The target is an SMI1/KNR4 family protein from Nonomuraea.

Target sequence: MAYDPAALDRLTSLVPPPASPIFGIRSWDEVFRALDLRLPPDYIAFIERYGECEFARWIGVFDFRTLTDEQLAHIPEWMDYYRDLREDSPEDFRLAMWPEPGGFFQWGSTIDGDAMGWMTVGKPEEWPIMIVARHHDEDLPVQETMTEWLVGWASGARFGSWAFSATSEEHPLICEPRD

Starting minibinder sequence: VSDEEIRRFVEAIREQLEKLGPLAPYYSNYRRDVEELFRLYEAGDFDAIRRLVRTDSMSRLFRLIMKRLARR

This is the structural model for those sequences.
Amino acid sequence: MAYDPAALDRLTSLVPPPASPIFGIRSWDEVFRALDLRLPPDYIAFIERYGECEFARWIGVFDFRTLTDEQLAHIPEWMDYYRDLREDSPEDFRLAMWPEPGGFFQWGSTIDGDAMGWMTVGKPEEWPIMIVARHHDEDLPVQETMTEWLVGWASGARFGSWAFSATSEEHPLICEPRD
Amino acid sequence: VSDEEIRRFVEAIREQLEKLGPLAPYYSNYRRDVEELFRLYEAGDFDAIRRLVRTDSMSRLFRLIMKRLARR
Repeated sequence: MAYDPAALDRLTSLVPPPASPIFGIRSWDEVFRALDLRLPPDYIAFIERYGECEFARWIGVFDFRTLTDEQLAHIPEWMDYYRDLREDSPEDFRLAMWPEPGGFFQWGSTIDGDAMGWMTVGKPEEWPIMIVARHHDEDLPVQETMTEWLVGWASGARFGSWAFSATSEEHPLICEPRD
Repeated sequence: VSDEEIRRFVEAIREQLEKLGPLAPYYSNYRRDVEELFRLYEAGDFDAIRRLVRTDSMSRLFRLIMKRLARR
């Protein structure tokens, strides 16, 4: 319903924002106008603190404010990758892709090729999380905000077959700007 | 996989990157491998590229890109 900042506060305690974050320069109004779509308020609050970033040298979160007008206008075409995949393997992959009604809208990826996004069902603050693993096993939507999902991952409370603990030397539990 | 197919594959990814930006799934979902592909291409190591495109993740990307190119 209303945006609850508690998850973002918990996230900053677990994994602080980068000391020198990299922010996109476009206004949110420019982004939302180009998309003809508003994004979740917790995502906006997150990005305004973290910027374009990567958790544990693994999970990247996109700052859409880094895109040019031309790139923003082509975001529906991004989903053609997943539509091509759906066409190629329809028995294994059926997920709706934004701007199809309620379709998947990607907000991040892992360096291993997993995609994280929202199913755009209902109001932006209500959009559930969807994970598209690199093997294209569709998960069920998770009724959490992006920041709640990140807290669950960072705290070790949520693991899936594709997830790993972010406590290795190669994947320290830190957040760095993503150039 | 021929040298010509490799050139078309690399060129198509570069075209997508310029058009759609670095966050688009053709690049962002394969970032590590695509950057390795670009490095090998600049080095002219087409045998290494042939091995790379046979890996699990890159074979999918190669197939989708080449299928899309064949429709044109």

All structures and binding effects described here are computed predictions, not measurements.

Binder Arg32 lies against target Ile111 and forms a salt bridge with Asp112, while binder Arg60 touches target Leu85 and hydrogen-bonds to the Arg134 backbone. Do the replacements R32M and R60T leave binding unchanged?

Result: No, predicted binding goes down, and the starting design remains the running best. The variant has no reliable bound structure. Lost polar contacts may matter, but neither replacement is tested alone.

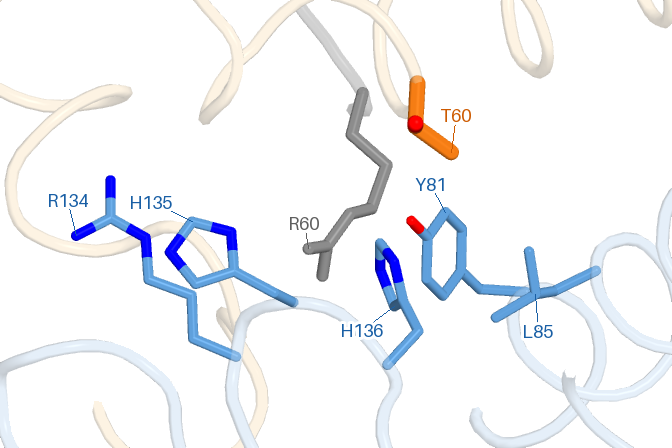
R60T near target Leu85 and Arg134, with the old side chain gray, the new one orange and target residues blue. The close-ups each come from a single predicted structure, whose polar contacts are dashed; a bond that most other predictions lack is treated as absent in the text.

Binder Tyr26 rests on target Tyr81 and hydrogen-bonds to Asp84, and binder Arg63 pairs with target Asp88. Is Y26I with R63D favourable or unfavourable for binding?

Result: Neither; the prediction looks neutral, and the pair is not kept. Both positions lose steady target contact, and binder Pro25 leaves target Tyr81, suggesting that these contacts are dispensable here.

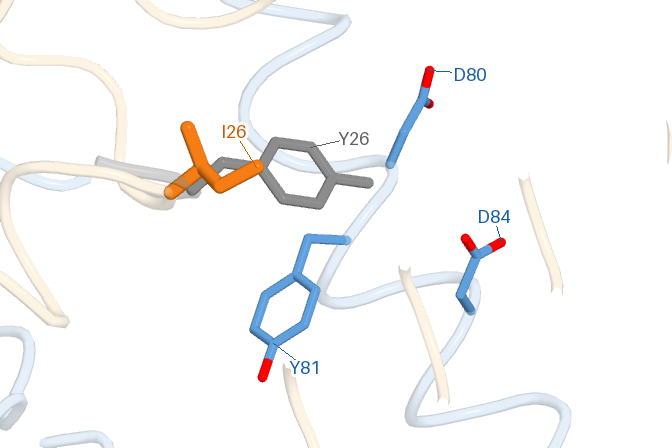
Y26I beside target Asp80, Tyr81 and Asp84.

Binder Pro25 nestles against target Trp78, Tyr81 and Tyr82, and binder Leu64 against target Tyr81, Asp84 and Asp88. Is the design with P25W and L64N a gain, a loss or neutral for binding?

Result: A predicted loss, so it is dropped. Its placement on the target is uncertain. Tryptophan may crowd the aromatic cluster, or asparagine may pack less well than leucine.

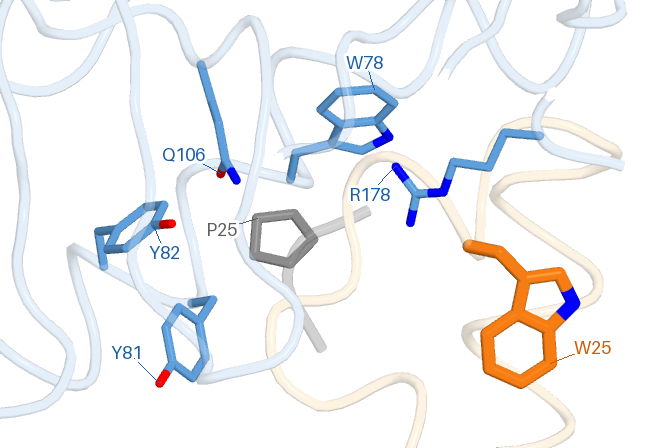
P25W laid onto the earlier design's pose, with target Trp78, Tyr81 and Tyr82.

Binder Lys19, in helix 1, touches target His74 and pairs with Glu77; binder Tyr26 meets target Tyr81 and Asp84. Do K19E and Y26F leave binding unchanged?

Result: No, computed binding goes down, with no dependable complex, and both are discarded. Since Tyr26 seems replaceable, the likelier cause is repulsion between the new glutamate and target Glu77.

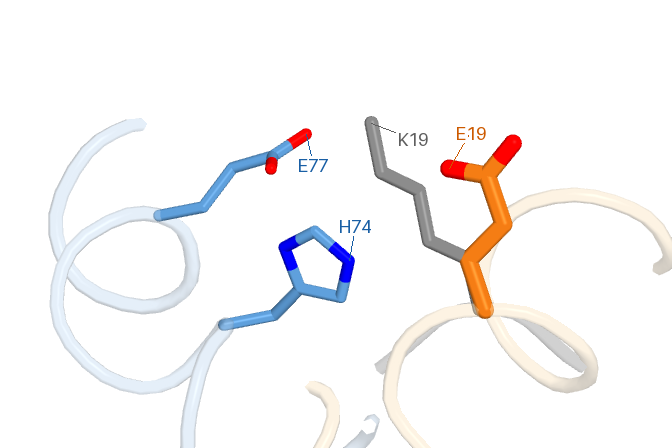
K19E laid onto the earlier design's pose, with target His74 and Glu77.

In the binder loop after helix 1, Gly21 grazes target Gln71, and Leu23 sits against target Phe62, Leu67 and Trp78. Is G21Q with L23I favourable or unfavourable for binding?

Result: Unfavourable in the prediction, so the running best stands. No clear binding position emerges. The loop may need glycine's flexibility, or isoleucine's branch near the backbone may fit this hydrophobic patch poorly.

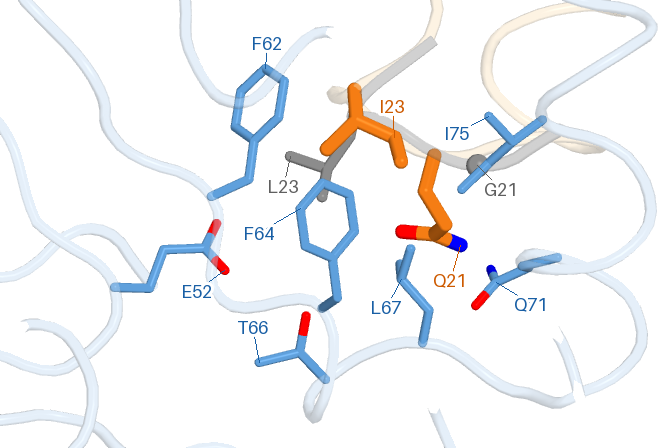
L23I and G21Q with target Phe62, Leu67 and Gln71.

In binder helix 2, Ser28 touches target Phe62, and Asn29 hydrogen-bonds to target Tyr82 and Gln106. Do S28D and N29S make a gain, a loss or a neutral change in binding?

Result: A modelled loss, and neither is kept. The bound arrangement is unresolved, but a charge beside target Phe62 could be costly to bury, and serine may underfill the space at binder position 29.

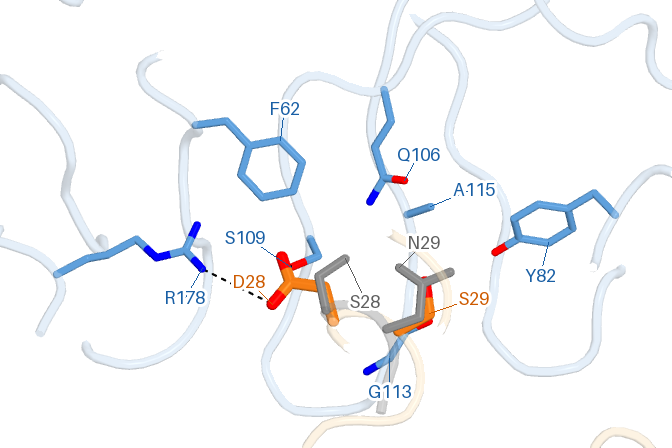
N29S and S28D with target Phe62, Tyr82 and Gln106.

Binder Tyr30 both leans on target Tyr81 and hydrogen-bonds to it. Does Y30L leave binding unchanged?

Result: No, predicted binding goes down, so tyrosine stays. The design cannot be placed with confidence. Leucine lacks both a flat ring and a hydrogen-bonding group, and either may be needed here.

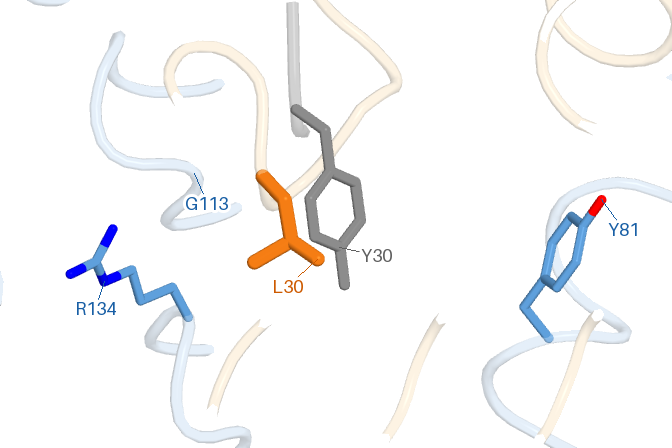
Y30L with target Tyr81, Gly113 and Arg134.

Binder Leu23 contacts target Phe62, Leu67 and Trp78. Binder Arg31 pairs with target Glu54 but also lies against the target's like-charged Arg178. Is L23W with R31D favourable or unfavourable for binding?

Result: Unfavourable as computed, with no trustworthy bound structure, and the pair is dropped. Tryptophan may be too bulky, or aspartate may be repelled by target Glu54.

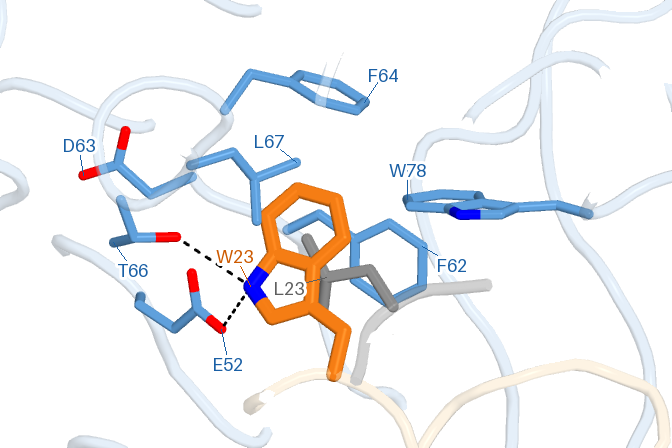
L23W among target Phe62, Phe64, Leu67 and Trp78.

Binder Leu20 touches target His74, Glu77 and Trp78, with a backbone hydrogen bond to the last, while binder Arg31 meets target Glu54 and Arg178. Is the design with L20S and R31D a gain, a loss or neutral for binding?

Result: A predicted loss, leaving the starting design as the running best. Placement is again uncertain. Serine probably gives up leucine's packing, though R31D could account for both this loss and the previous one.

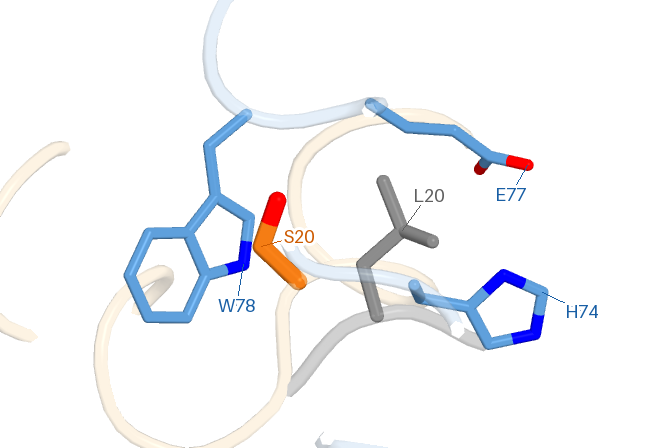
L20S with target His74, Glu77 and Trp78.

Binder Gly21 makes only glancing contact with target Gln71. Does G21E leave binding unchanged?

Result: No, modelled binding goes down, with no convincing complex, and glycine stays. So faint a contact does not explain this. The loop may need a backbone shape that glycine adopts easily, which would also fit the design containing G21Q.

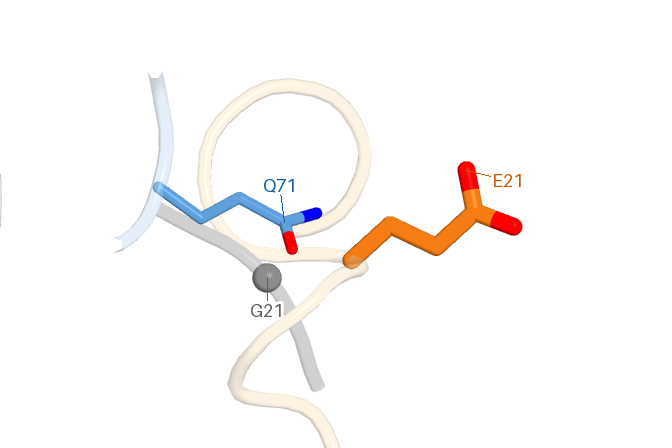
G21E laid onto the earlier design's pose, beside target Gln71.

Binder Ala24, in the loop, touches target Trp78, whereas binder Glu35, in helix 2, has no steady partner on the target. Is A24S with E35R favourable or unfavourable for binding?

Result: Strongly favourable in the prediction, and this becomes the running best. Binder Ser24 still touches target Trp78, and binder Arg35 and Arg31 both gain salt bridges to target Asp179. Hydrogen bonds involving the backbone also link binder Glu18 to target Gln71 and binder Tyr26 to target Tyr81. The charge reversal plausibly suits the target's acidic last residue, although serine's share cannot be separated.

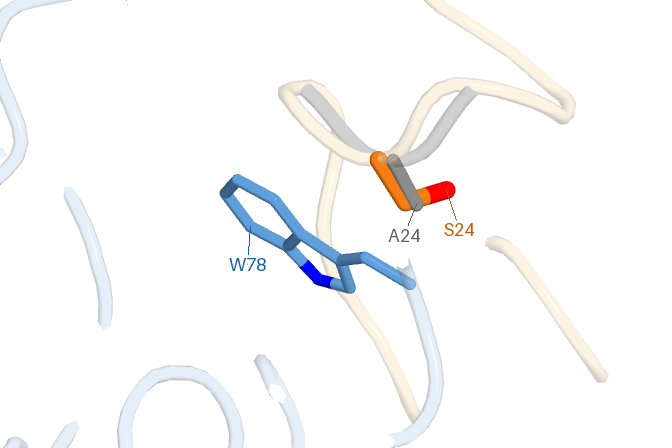
A24S against target Trp78.

Binder Asn29 hydrogen-bonds to target Tyr82 and Gln106, and binder Arg60 contacts target Leu85 and the Arg134 backbone. Are N29L and R60E together a gain, a loss or neutral for binding?

Result: A computed gain, and both join the running best. Binder Leu29 fits against target Tyr81, Tyr82, Gly113 and Ala115 and makes a backbone hydrogen bond to target Arg134, which also pairs with binder Glu60. Added hydrophobic packing, better charge matching or both seem to outweigh the salt bridges lost from binder Arg35 to target Asp179 and from binder Arg71 to target Glu87.

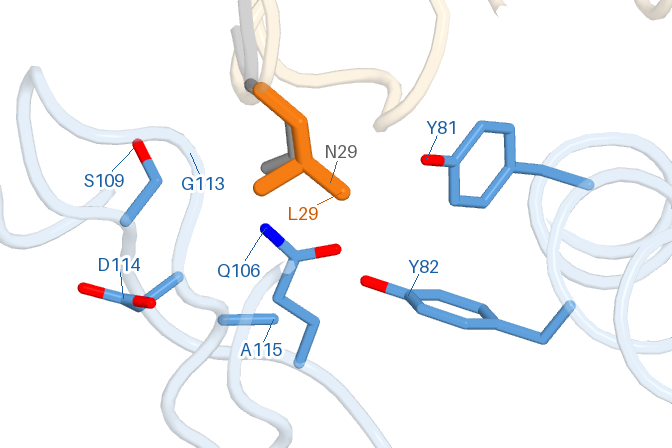
N29L among target Tyr81, Tyr82, Gly113 and Ala115.

Binder Arg32 now touches target Ile111, hydrogen-bonds to its backbone and pairs with Asp112. Binder Arg68, in helix 4, forms salt bridges with target Glu77 and Asp80. Do R32L and R68N leave binding unchanged?

Result: No, predicted binding goes down sharply, so both arginines stay. Binder Leu32 keeps only the packing against target Ile111, and binder Asn68 merely brushes target Asp84. Elsewhere, binder Glu18 and Arg31 lose hydrogen bonds, though Arg31 gains a salt bridge to target Glu54. Removing positive charges that face acidic patches is the likely cause, with each replacement's share unknown.

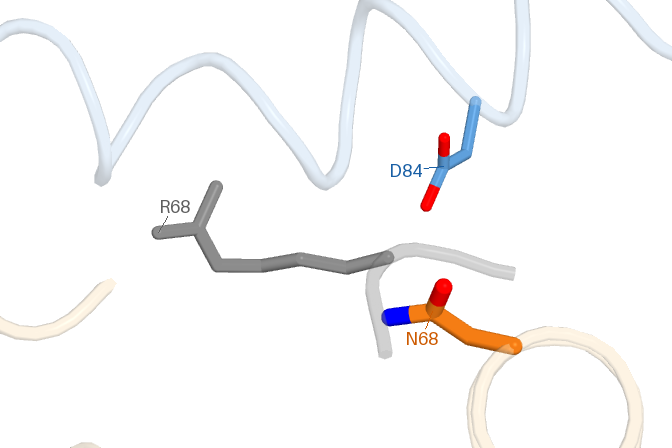
R68N near target Asp84, with the old binder laid onto the new pose.

Binder Leu20 rests on target His74 and Trp78, with a backbone hydrogen bond to the latter. Binder Tyr30 touches target Arg134 and Tyr81, hydrogen-bonding to that tyrosine. Is L20Y with Y30H favourable or unfavourable for binding?

Result: Favourable as modelled, and both are carried forward. Binder Tyr20 spans target His74, Glu77 and Trp78, and binder His30 preserves both interactions with target Tyr81. Some contacts lapse, including that of binder Leu23 with target Trp78. Tyrosine may cover the target helix better while histidine supplies the polar ring that leucine lacks at position 30, but neither earns sole credit.

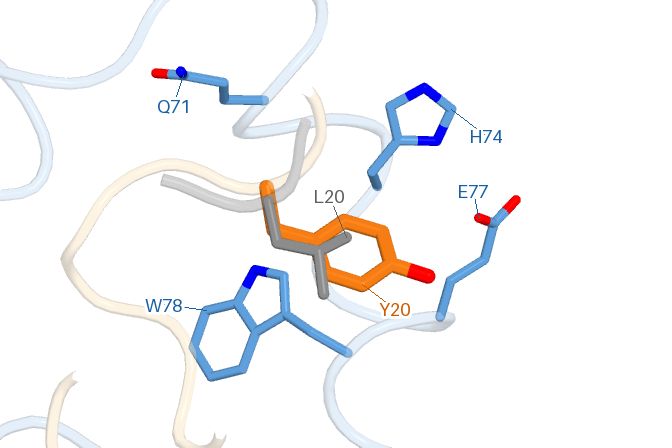
L20Y with target His74, Glu77 and Trp78.

Binder Ser57, in helix 4, scarcely reaches target Arg134. Is S57M a gain, a loss or neutral for binding?

Result: A predicted gain, and it is kept. Binder Met57 lies against target Asp112 and Arg134, its longer side chain probably filling space that serine leaves open. Binder Leu23 also regains target Trp78, and binder Arg68 pairs with target Glu77.

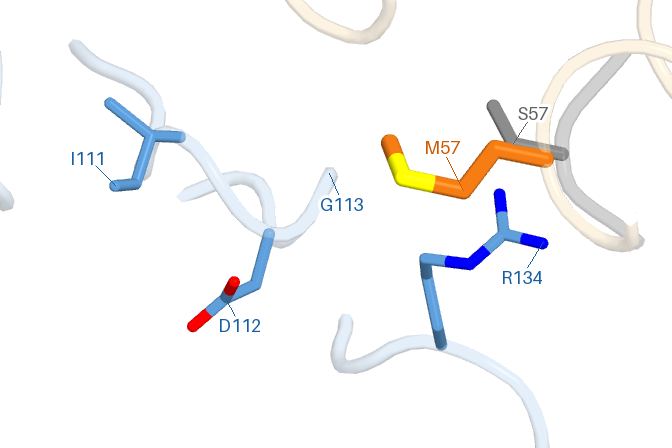
S57M with target Asp112 and Arg134.

The best design overall carries L20Y, A24S, N29L, Y30H, E35R, S57M and R60E, and is predicted to bind far better than the start.

Final sequence: VSDEEIRRFVEAIREQLEKYGPLSPYYSLHRRDVRELFRLYEAGDFDAIRRLVRTDMMSELFRLIMKRLARR

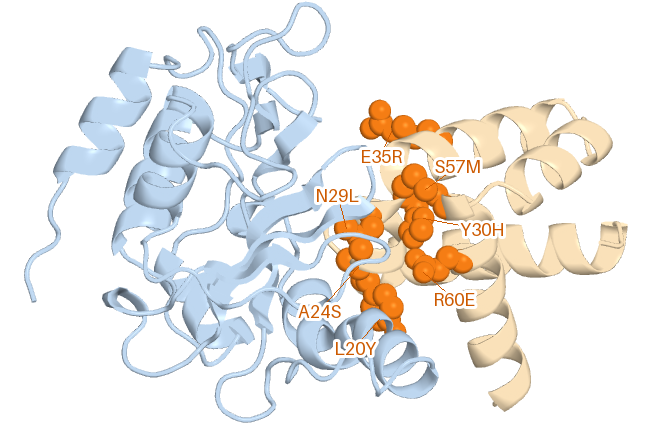
The final complex, with the target pale blue, the binder pale orange and side chains that differ from the start as orange spheres.

The predictions favour a binder that covers the target's aromatic surface of Phe62, Trp78, Tyr81 and Tyr82. On the binder, that suggests a large side chain such as tyrosine at 20, leucines at 23 and 29, small residues at 24 and 28, proline at 25 and a hydrogen-bonding ring at 30. Around this core, they favour positive charges at binder positions 19, 31, 32, 35 and 68 near the target's acidic residues, with methionine at 57 and glutamate at 60 facing target Arg134.

Single replacements argue against giving up binder Gly21 for glutamate or placing leucine at 30. Paired replacements, less conclusively, argue against tryptophan at 23 or 25, serine at 20 or 29, acidic residues at 19, 28 or 31, and removing the arginines at 32 and 68.